Researcher: The target is large ribosomal subunit protein bL17: MPFSKLGRNKSQRRALLRTLMTDLIVQEKIMITESKAKELQKLADKMVTLSKKNTLHTRRQAKRHLFDEKINDDTTVLQKLFKDISSKYLDRQGGYTRVIKTVPRRGDGAPMAIIAFV

The starting nanobody, numbered sequentially along its chain, is: EVQLVESGGGVVQPGGSLRLSCAASGFTIGRYYMYWYRQAAGIERELIASIVRGVVLEYADSVKGRFTISRDNSENTMYLQMNSLRAEDTGLYYCVKSKRYYPGGLPPEDAAHWGQGTLVTVSS

In silico complex, binder last:
Amino acid sequence: MPFSKLGRNKSQRRALLRTLMTDLIVQEKIMITESKAKELQKLADKMVTLSKKNTLHTRRQAKRHLFDEKINDDTTVLQKLFKDISSKYLDRQGGYTRVIKTVPRRGDGAPMAIIAFV
Amino acid sequence: EVQLVESGGGVVQPGGSLRLSCAASGFTIGRYYMYWYRQAAGIERELIASIVRGVVLEYADSVKGRFTISRDNSENTMYLQMNSLRAEDTGLYYCVKSKRYYPGGLPPEDAAHWGQGTLVTVSS
Repeated sequence: MPFSKLGRNKSQRRALLRTLMTDLIVQEKIMITESKAKELQKLADKMVTLSKKNTLHTRRQAKRHLFDEKINDDTTVLQKLFKDISSKYLDRQGGYTRVIKTVPRRGDGAPMAIIAFV
Repeated sequence: EVQLVESGGGVVQPGGSLRLSCAASGFTIGRYYMYWYRQAAGIERELIASIVRGVVLEYADSVKGRFTISRDNSENTMYLQMNSLRAEDTGLYYCVKSKRYYPGGLPPEDAAHWGQGTLVTVSS
């Protein structure tokens, strides 16, 4: 049997969530499959919680879960998380994103959702 | 001027292999969503595989375990290794670049760049 029928291993799944987390930080609202959105929501809660503490340790922890690319000349993904996104949720404990089910994807009918920061 | 040039298509017997290449110019391939789409005669284009930041996002169920998407940043080139080819794999294969993720749907015309396609014919 080809290995593709076994699904993703842990490393591949971690890499997938890392790139989706990057896109969520940059765009603040993305459309993906519902199952990926539910998984990403758990990671996003962890990331915002880390960003609120704003220490060298929490920055290193958060960096493991994103690609720290430049968004513009002055701001990286990590900086946006720790400066901009975290500031909106200083008085909130959890629930930093919402997942809204949308229409199924054409072709295979996959359940789709929008995940966005609240 | 973004350009995507596919190559490596041809005629192959069932069970055979081909390696498609997509040479990119005008941008650095590693930071964009890159896709292979396939169009068989009389059928809408379908997503075969996608990759971004070295991370494979999807394979179509029909090609899982037989096709492998990859890239070479030093050559600014994306590849599709196609093994165990079947007659239903016949079609025109397109390389696509986009800034955003479009899972299973066609990217909007102004948000994507398409190559010219390379023809794969699997003939018994």

Modeller: Every structure and binding outcome here is a computational prediction, not a measurement.

Researcher: Is this binder improved by Val52→Tyr together with Arg100→Tyr?

Modeller: It appears not; predicted binding worsens. Originally, Val52 in CDR2 rests against target Thr19, and Arg100 in CDR3 hydrogen-bonds to target Gln27. The mutant cannot be placed reliably, and this pairing alone cannot show which substitution is responsible.

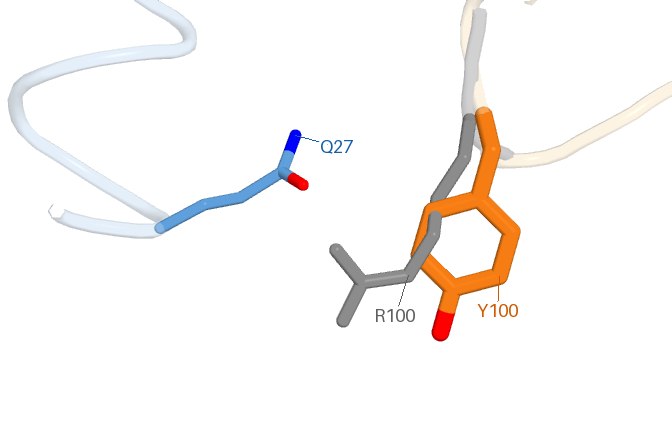
Arg100→Tyr near target Gln27, with the mutant laid onto the earlier pose, the old side chain gray, the new one orange and target residues blue. Here and below, any dashes link polar atoms that lie close in one sampled model; a bond that most other predictions lack is treated as absent in the text.

Researcher: Might the Leu57→Thr mutant be expected to bind more poorly?

Modeller: No; predicted binding is similar. Leu57 in CDR2 only grazes target Leu16, Thr19 and Lys36, while threonine settles against Leu16. There may be little contact to lose. The starting design remains the incumbent.

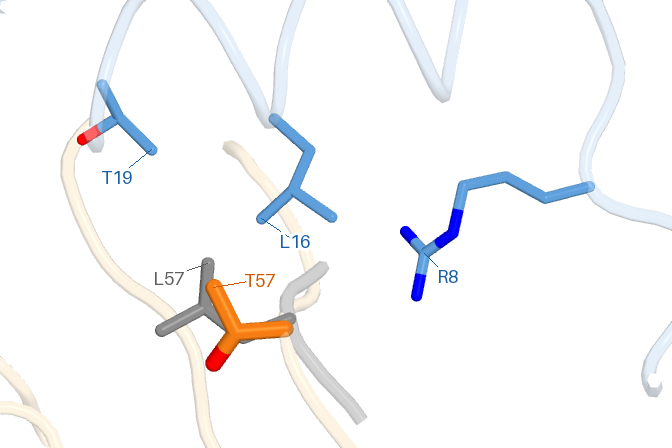
Leu57→Thr beside target Arg8, Leu16 and Thr19.

Researcher: Is Glu58→Met a gain-of-affinity substitution?

Modeller: No, it reduces predicted affinity. Glu58 in CDR2 forms a salt bridge with target Arg105. Uncharged methionine cannot preserve that pairing, which may be why no dependable binding mode emerges.

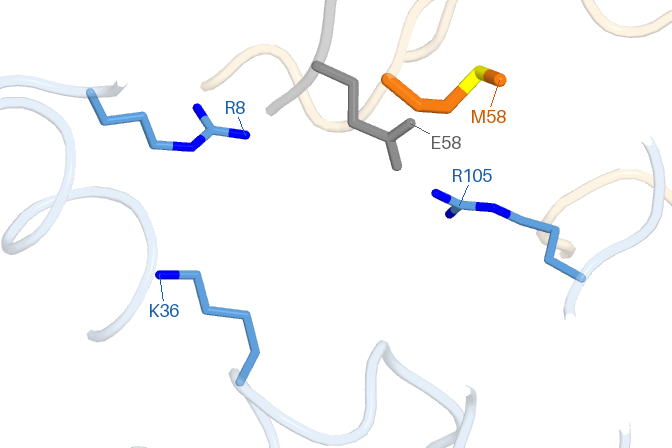
Glu58→Met with target Arg8, Lys36 and Arg105.

Researcher: Would the Val55→Ala mutant bind more weakly than the incumbent, or more strongly?

Modeller: More weakly, the predictions suggest. Val55 in CDR2 nestles against Ala15, Leu16 and Thr19 on a target helix. The mutant's placement is uncertain, but alanine is plausibly too short to cover this largely nonpolar patch.

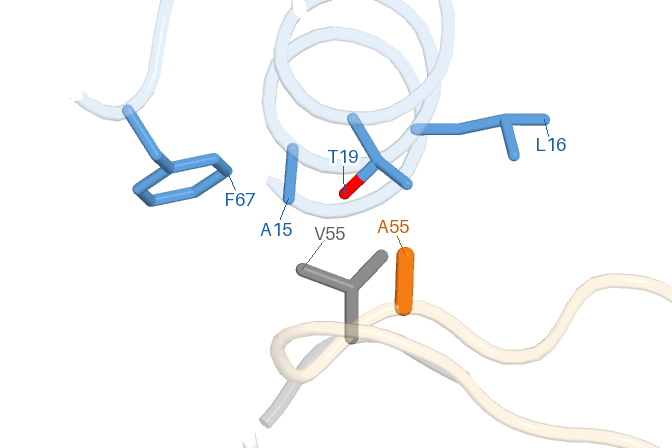
Val55→Ala with target Ala15, Leu16, Thr19 and Phe67.

Researcher: Does Arg53→Tyr leave binding unchanged?

Modeller: No, computed binding goes down. Arg53 in CDR2 forms salt bridges with target Asp23 and Glu69, hydrogen-bonds to Thr19 and lies against Thr22 and Phe67. The mutant finds no convincing fit, probably because a neutral ring cannot replace a positive charge between acidic residues.

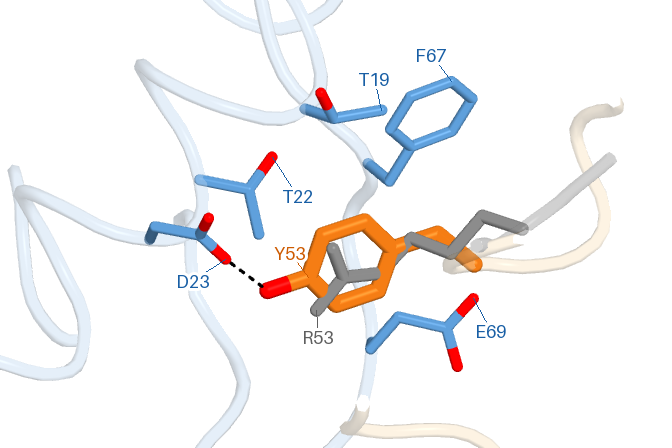
Arg53→Tyr among target Thr19, Thr22, Asp23, Phe67 and Glu69.

Researcher: Is the binder improved by Val52→Tyr alone?

Modeller: It appears not; modelled binding worsens even with binder Arg100 intact. Valine sits against target Thr19, whereas the mutant has no trustworthy placement. Both mutants carrying this tyrosine fare worse, suggesting limited room beside the helix.

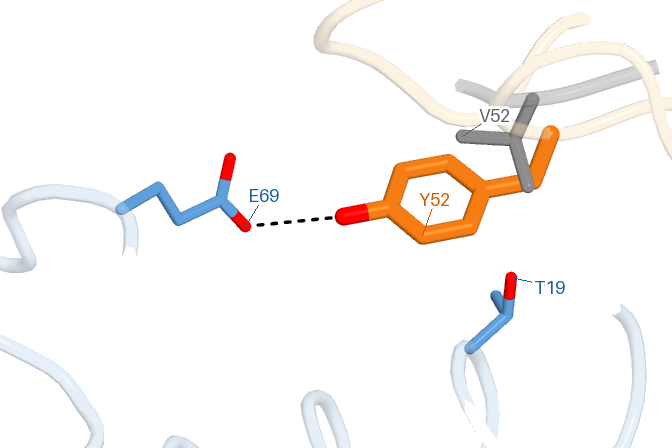
Val52→Tyr near target Thr19 and Glu69.

Researcher: Might Pro103→Arg be expected to weaken binding?

Modeller: Yes, poorer binding is expected. Pro103 in CDR3 leans on target Met112, and with arginine the arrangement of the complex becomes uncertain. A long, charged side chain may be hard to accommodate against that strand.

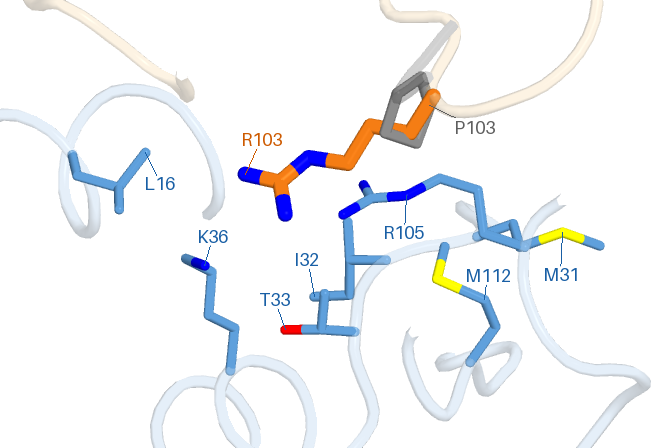
Pro103→Arg with target residues including Met31, Ile32, Lys36, Arg105 and Met112.

Researcher: Is Leu57→Arg a substitution that gains affinity?

Modeller: No, predicted affinity falls. Leucine's light contacts with target Leu16, Thr19 and Lys36 give way to a poorly defined complex. Since threonine is tolerated, the trouble may be placing a bulky positive group near the target's nonpolar Leu16 and positive Lys36.

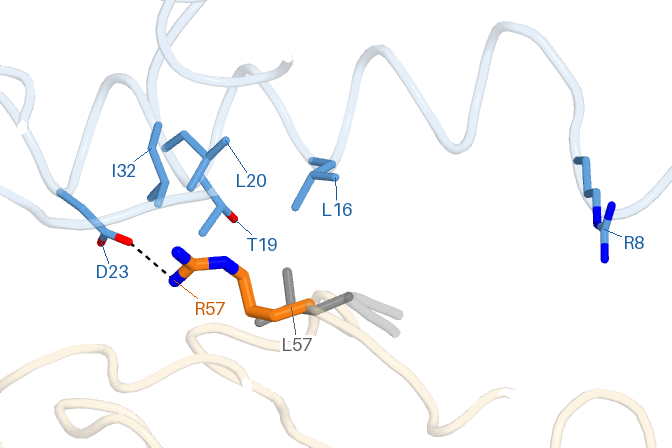
Leu57→Arg with target Arg8, Leu16, Thr19, Leu20, Asp23 and Ile32.

Researcher: Would Pro103→Gly make binding weaker than the incumbent's, or stronger?

Modeller: Stronger, by prediction, so this mutant becomes the incumbent. Proline's packing against target Met112 gives way to glancing contacts with Met31, Arg105 and Met112, and binder Arg100 loses its hydrogen bond to target Gln27. These contacts do not explain the gain; perhaps glycine lets CDR3 adopt a shape that proline forbids.

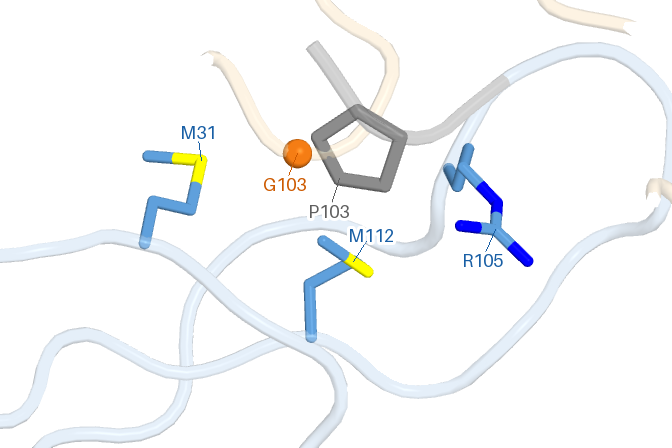
Pro103→Gly beside target Met31, Arg105 and Met112.

Researcher: Does Val55→Ile leave binding unchanged?

Modeller: Yes, predicted binding is about the same, and valine stays. In the incumbent it touches target Ala15 and Leu16, and isoleucine also reaches Thr19. Given the alanine result, valine seems large enough, with extra bulk adding little.

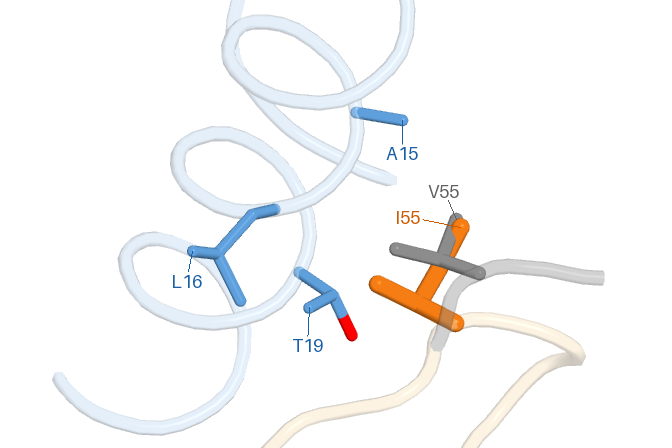
Val55→Ile beside target Ala15, Leu16 and Thr19.

Researcher: Is the binder improved by Tyr33→Lys?

Modeller: It appears not; predicted binding worsens sharply. Tyr33 in CDR1 both lies against target Asp23 and hydrogen-bonds to it. Lysine offers a complementary charge, yet yields no reliable complex, suggesting that the ring's shape and positioned hydroxyl matter more.

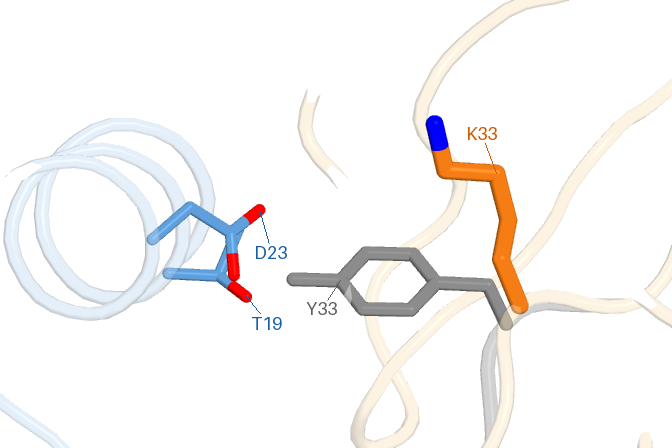
Tyr33→Lys near target Thr19 and Asp23.

Researcher: Might a mutant with both Tyr102→Met and Gly105→Tyr bind more poorly?

Modeller: No; it is expected to bind better, and both substitutions join the incumbent. Neither original CDR3 residue makes steady contact. Now Met102 brushes target Asp23 and Ile30, while binder Tyr105 lies against target Arg105 and Met112.

The binder also shifts: its Arg100 gains a salt bridge to target Glu69, and its Tyr101 leaves target Ile32 for Val26, adding a backbone hydrogen bond to Gln27. The new aromatic packing may help, but neither substitution can be credited separately.

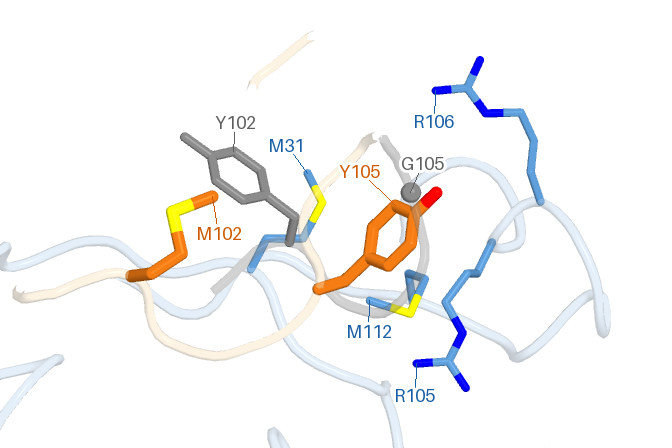
Gly105→Tyr and Tyr102→Met with target Met31, Arg105, Arg106 and Met112, the old binder laid onto the new pose.

Researcher: Is Gly103→Phe a gain-of-affinity substitution?

Modeller: No, it lowers computed affinity. The backbone of binder Gly103 now hydrogen-bonds to target Asp23, whereas phenylalanine instead meets target Ile30. Binder Leu47 gains contact with target Arg105, and a like-charge approach between binder Asp61 and target Asp108 disappears, but binder Arg31 and Arg100 lose their interactions with target Glu69. As with proline and arginine, a side chain here may hinder the loop's fit.

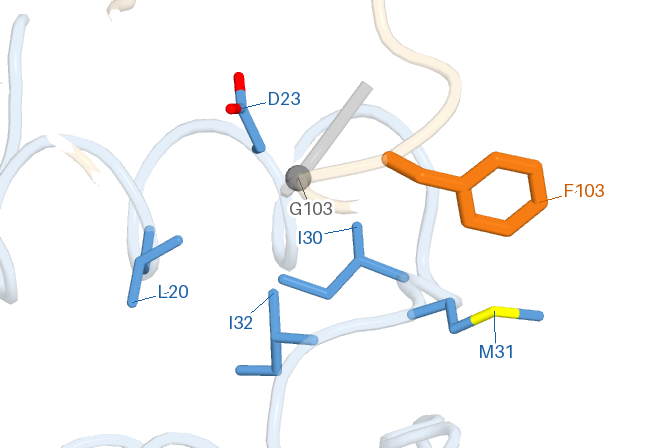
Gly103→Phe with target Leu20, Asp23, Ile30, Met31 and Ile32.

Researcher: Would the Leu57→Met mutant bind more weakly than the incumbent, or more strongly?

Modeller: Far more strongly, the predictions indicate, and it becomes the incumbent. Leucine at this stage makes backbone hydrogen bonds to target Arg8 and Lys36. Methionine keeps the Lys36 bond and tucks against target Leu16, Thr19 and Leu20.

Its flexible, nonpolar chain probably fits this helical surface better than leucine, although threonine and arginine are harder to compare because they precede the shift in pose. The gain comes despite binder Arg31 losing contact with target Glu69, Val55 losing target Leu16, and Arg53 losing its hydrogen bond to target Thr19.

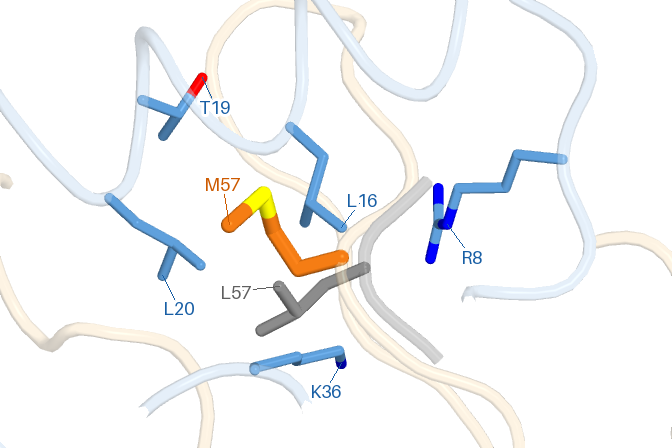
Leu57→Met with target Arg8, Leu16, Thr19, Leu20 and Lys36.

Researcher: Does Glu58→Trp leave binding unchanged?

Modeller: No, modelled binding drops steeply. Glutamate now forms salt bridges with target Lys36 and Arg105; tryptophan retains only the packing against Arg105. Backbone hydrogen bonds from binder Met57 to target Lys36 and binder Asp61 to target Asp108 also vanish, as does binder Glu46's contact with target Gly107. Together with Glu58→Met, this suggests the negative charge matters.

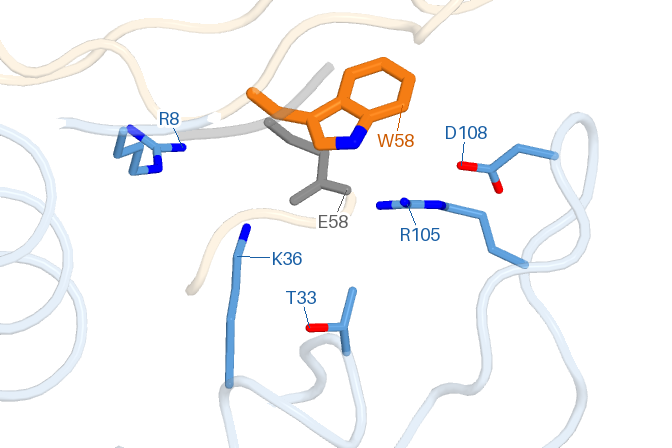
Glu58→Trp among target Arg8, Thr33, Lys36, Arg105 and Asp108.

Researcher: Is the binder improved by Arg53→Phe?

Modeller: It appears not; predicted binding is much worse. Phenylalanine touches target Glu69 but cannot reproduce arginine's salt bridge, and binder Arg100 loses a hydrogen bond to the backbone of target Lys70. Both aromatic replacements fare poorly, pointing to a need for positive charge.

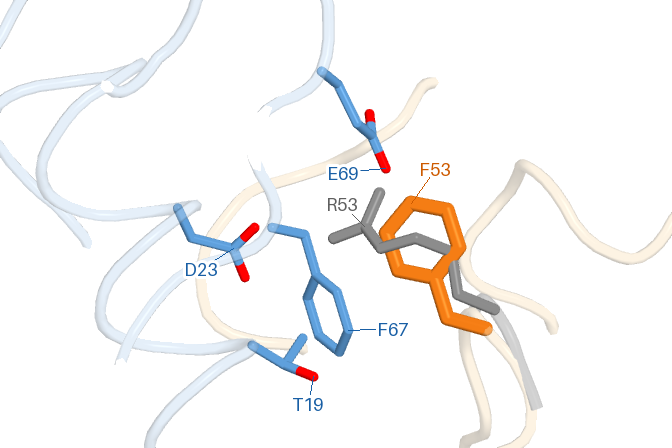
Arg53→Phe near target Thr19, Asp23, Phe67 and Glu69.

Researcher: Which design is best overall?

Modeller: The one carrying Leu57→Met, Tyr102→Met, Pro103→Gly and Gly105→Tyr. It has a confidently modelled interface and is predicted to bind far better than the start.

Its sequence is: EVQLVESGGGVVQPGGSLRLSCAASGFTIGRYYMYWYRQAAGIERELIASIVRGVVMEYADSVKGRFTISRDNSENTMYLQMNSLRAEDTGLYYCVKSKRYMGGYLPPEDAAHWGQGTLVTVSS

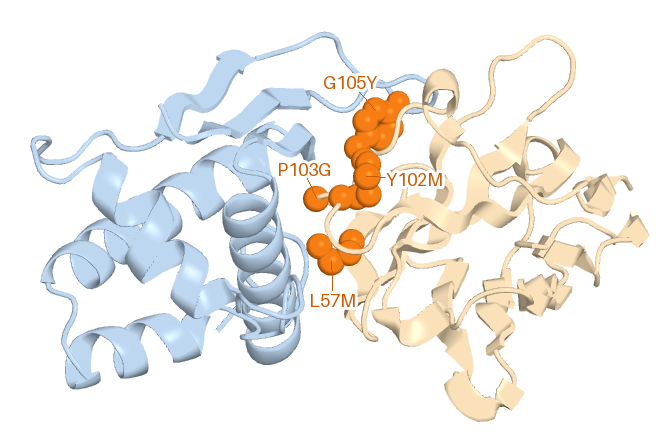
The whole final complex, with the target pale blue, the binder pale orange and side chains that differ from the start as orange spheres.

Researcher: What does this target want from a binder?

Modeller: The predictions favor complementary charges around nonpolar packing. On the binder, that means arginine at 53 facing target Glu69, glutamate at 58 facing target Lys36 and Arg105, and tyrosine at 33 hydrogen-bonding to target Asp23. Along the target helix spanning Ala15 to Leu20, they favor methionine at binder position 57, valine or isoleucine at 55, and valine over tyrosine at 52.

In CDR3, they favor glycine at 103, whose backbone meets target Asp23, and Met102 with Tyr105 as a pair, while Arg100 and Tyr101 engage target Glu69 and Gln27 respectively. They disfavor neutral replacements at binder positions 53 and 58, lysine at 33, arginine at 57, alanine at 55, and bulky side chains at 52 or 103.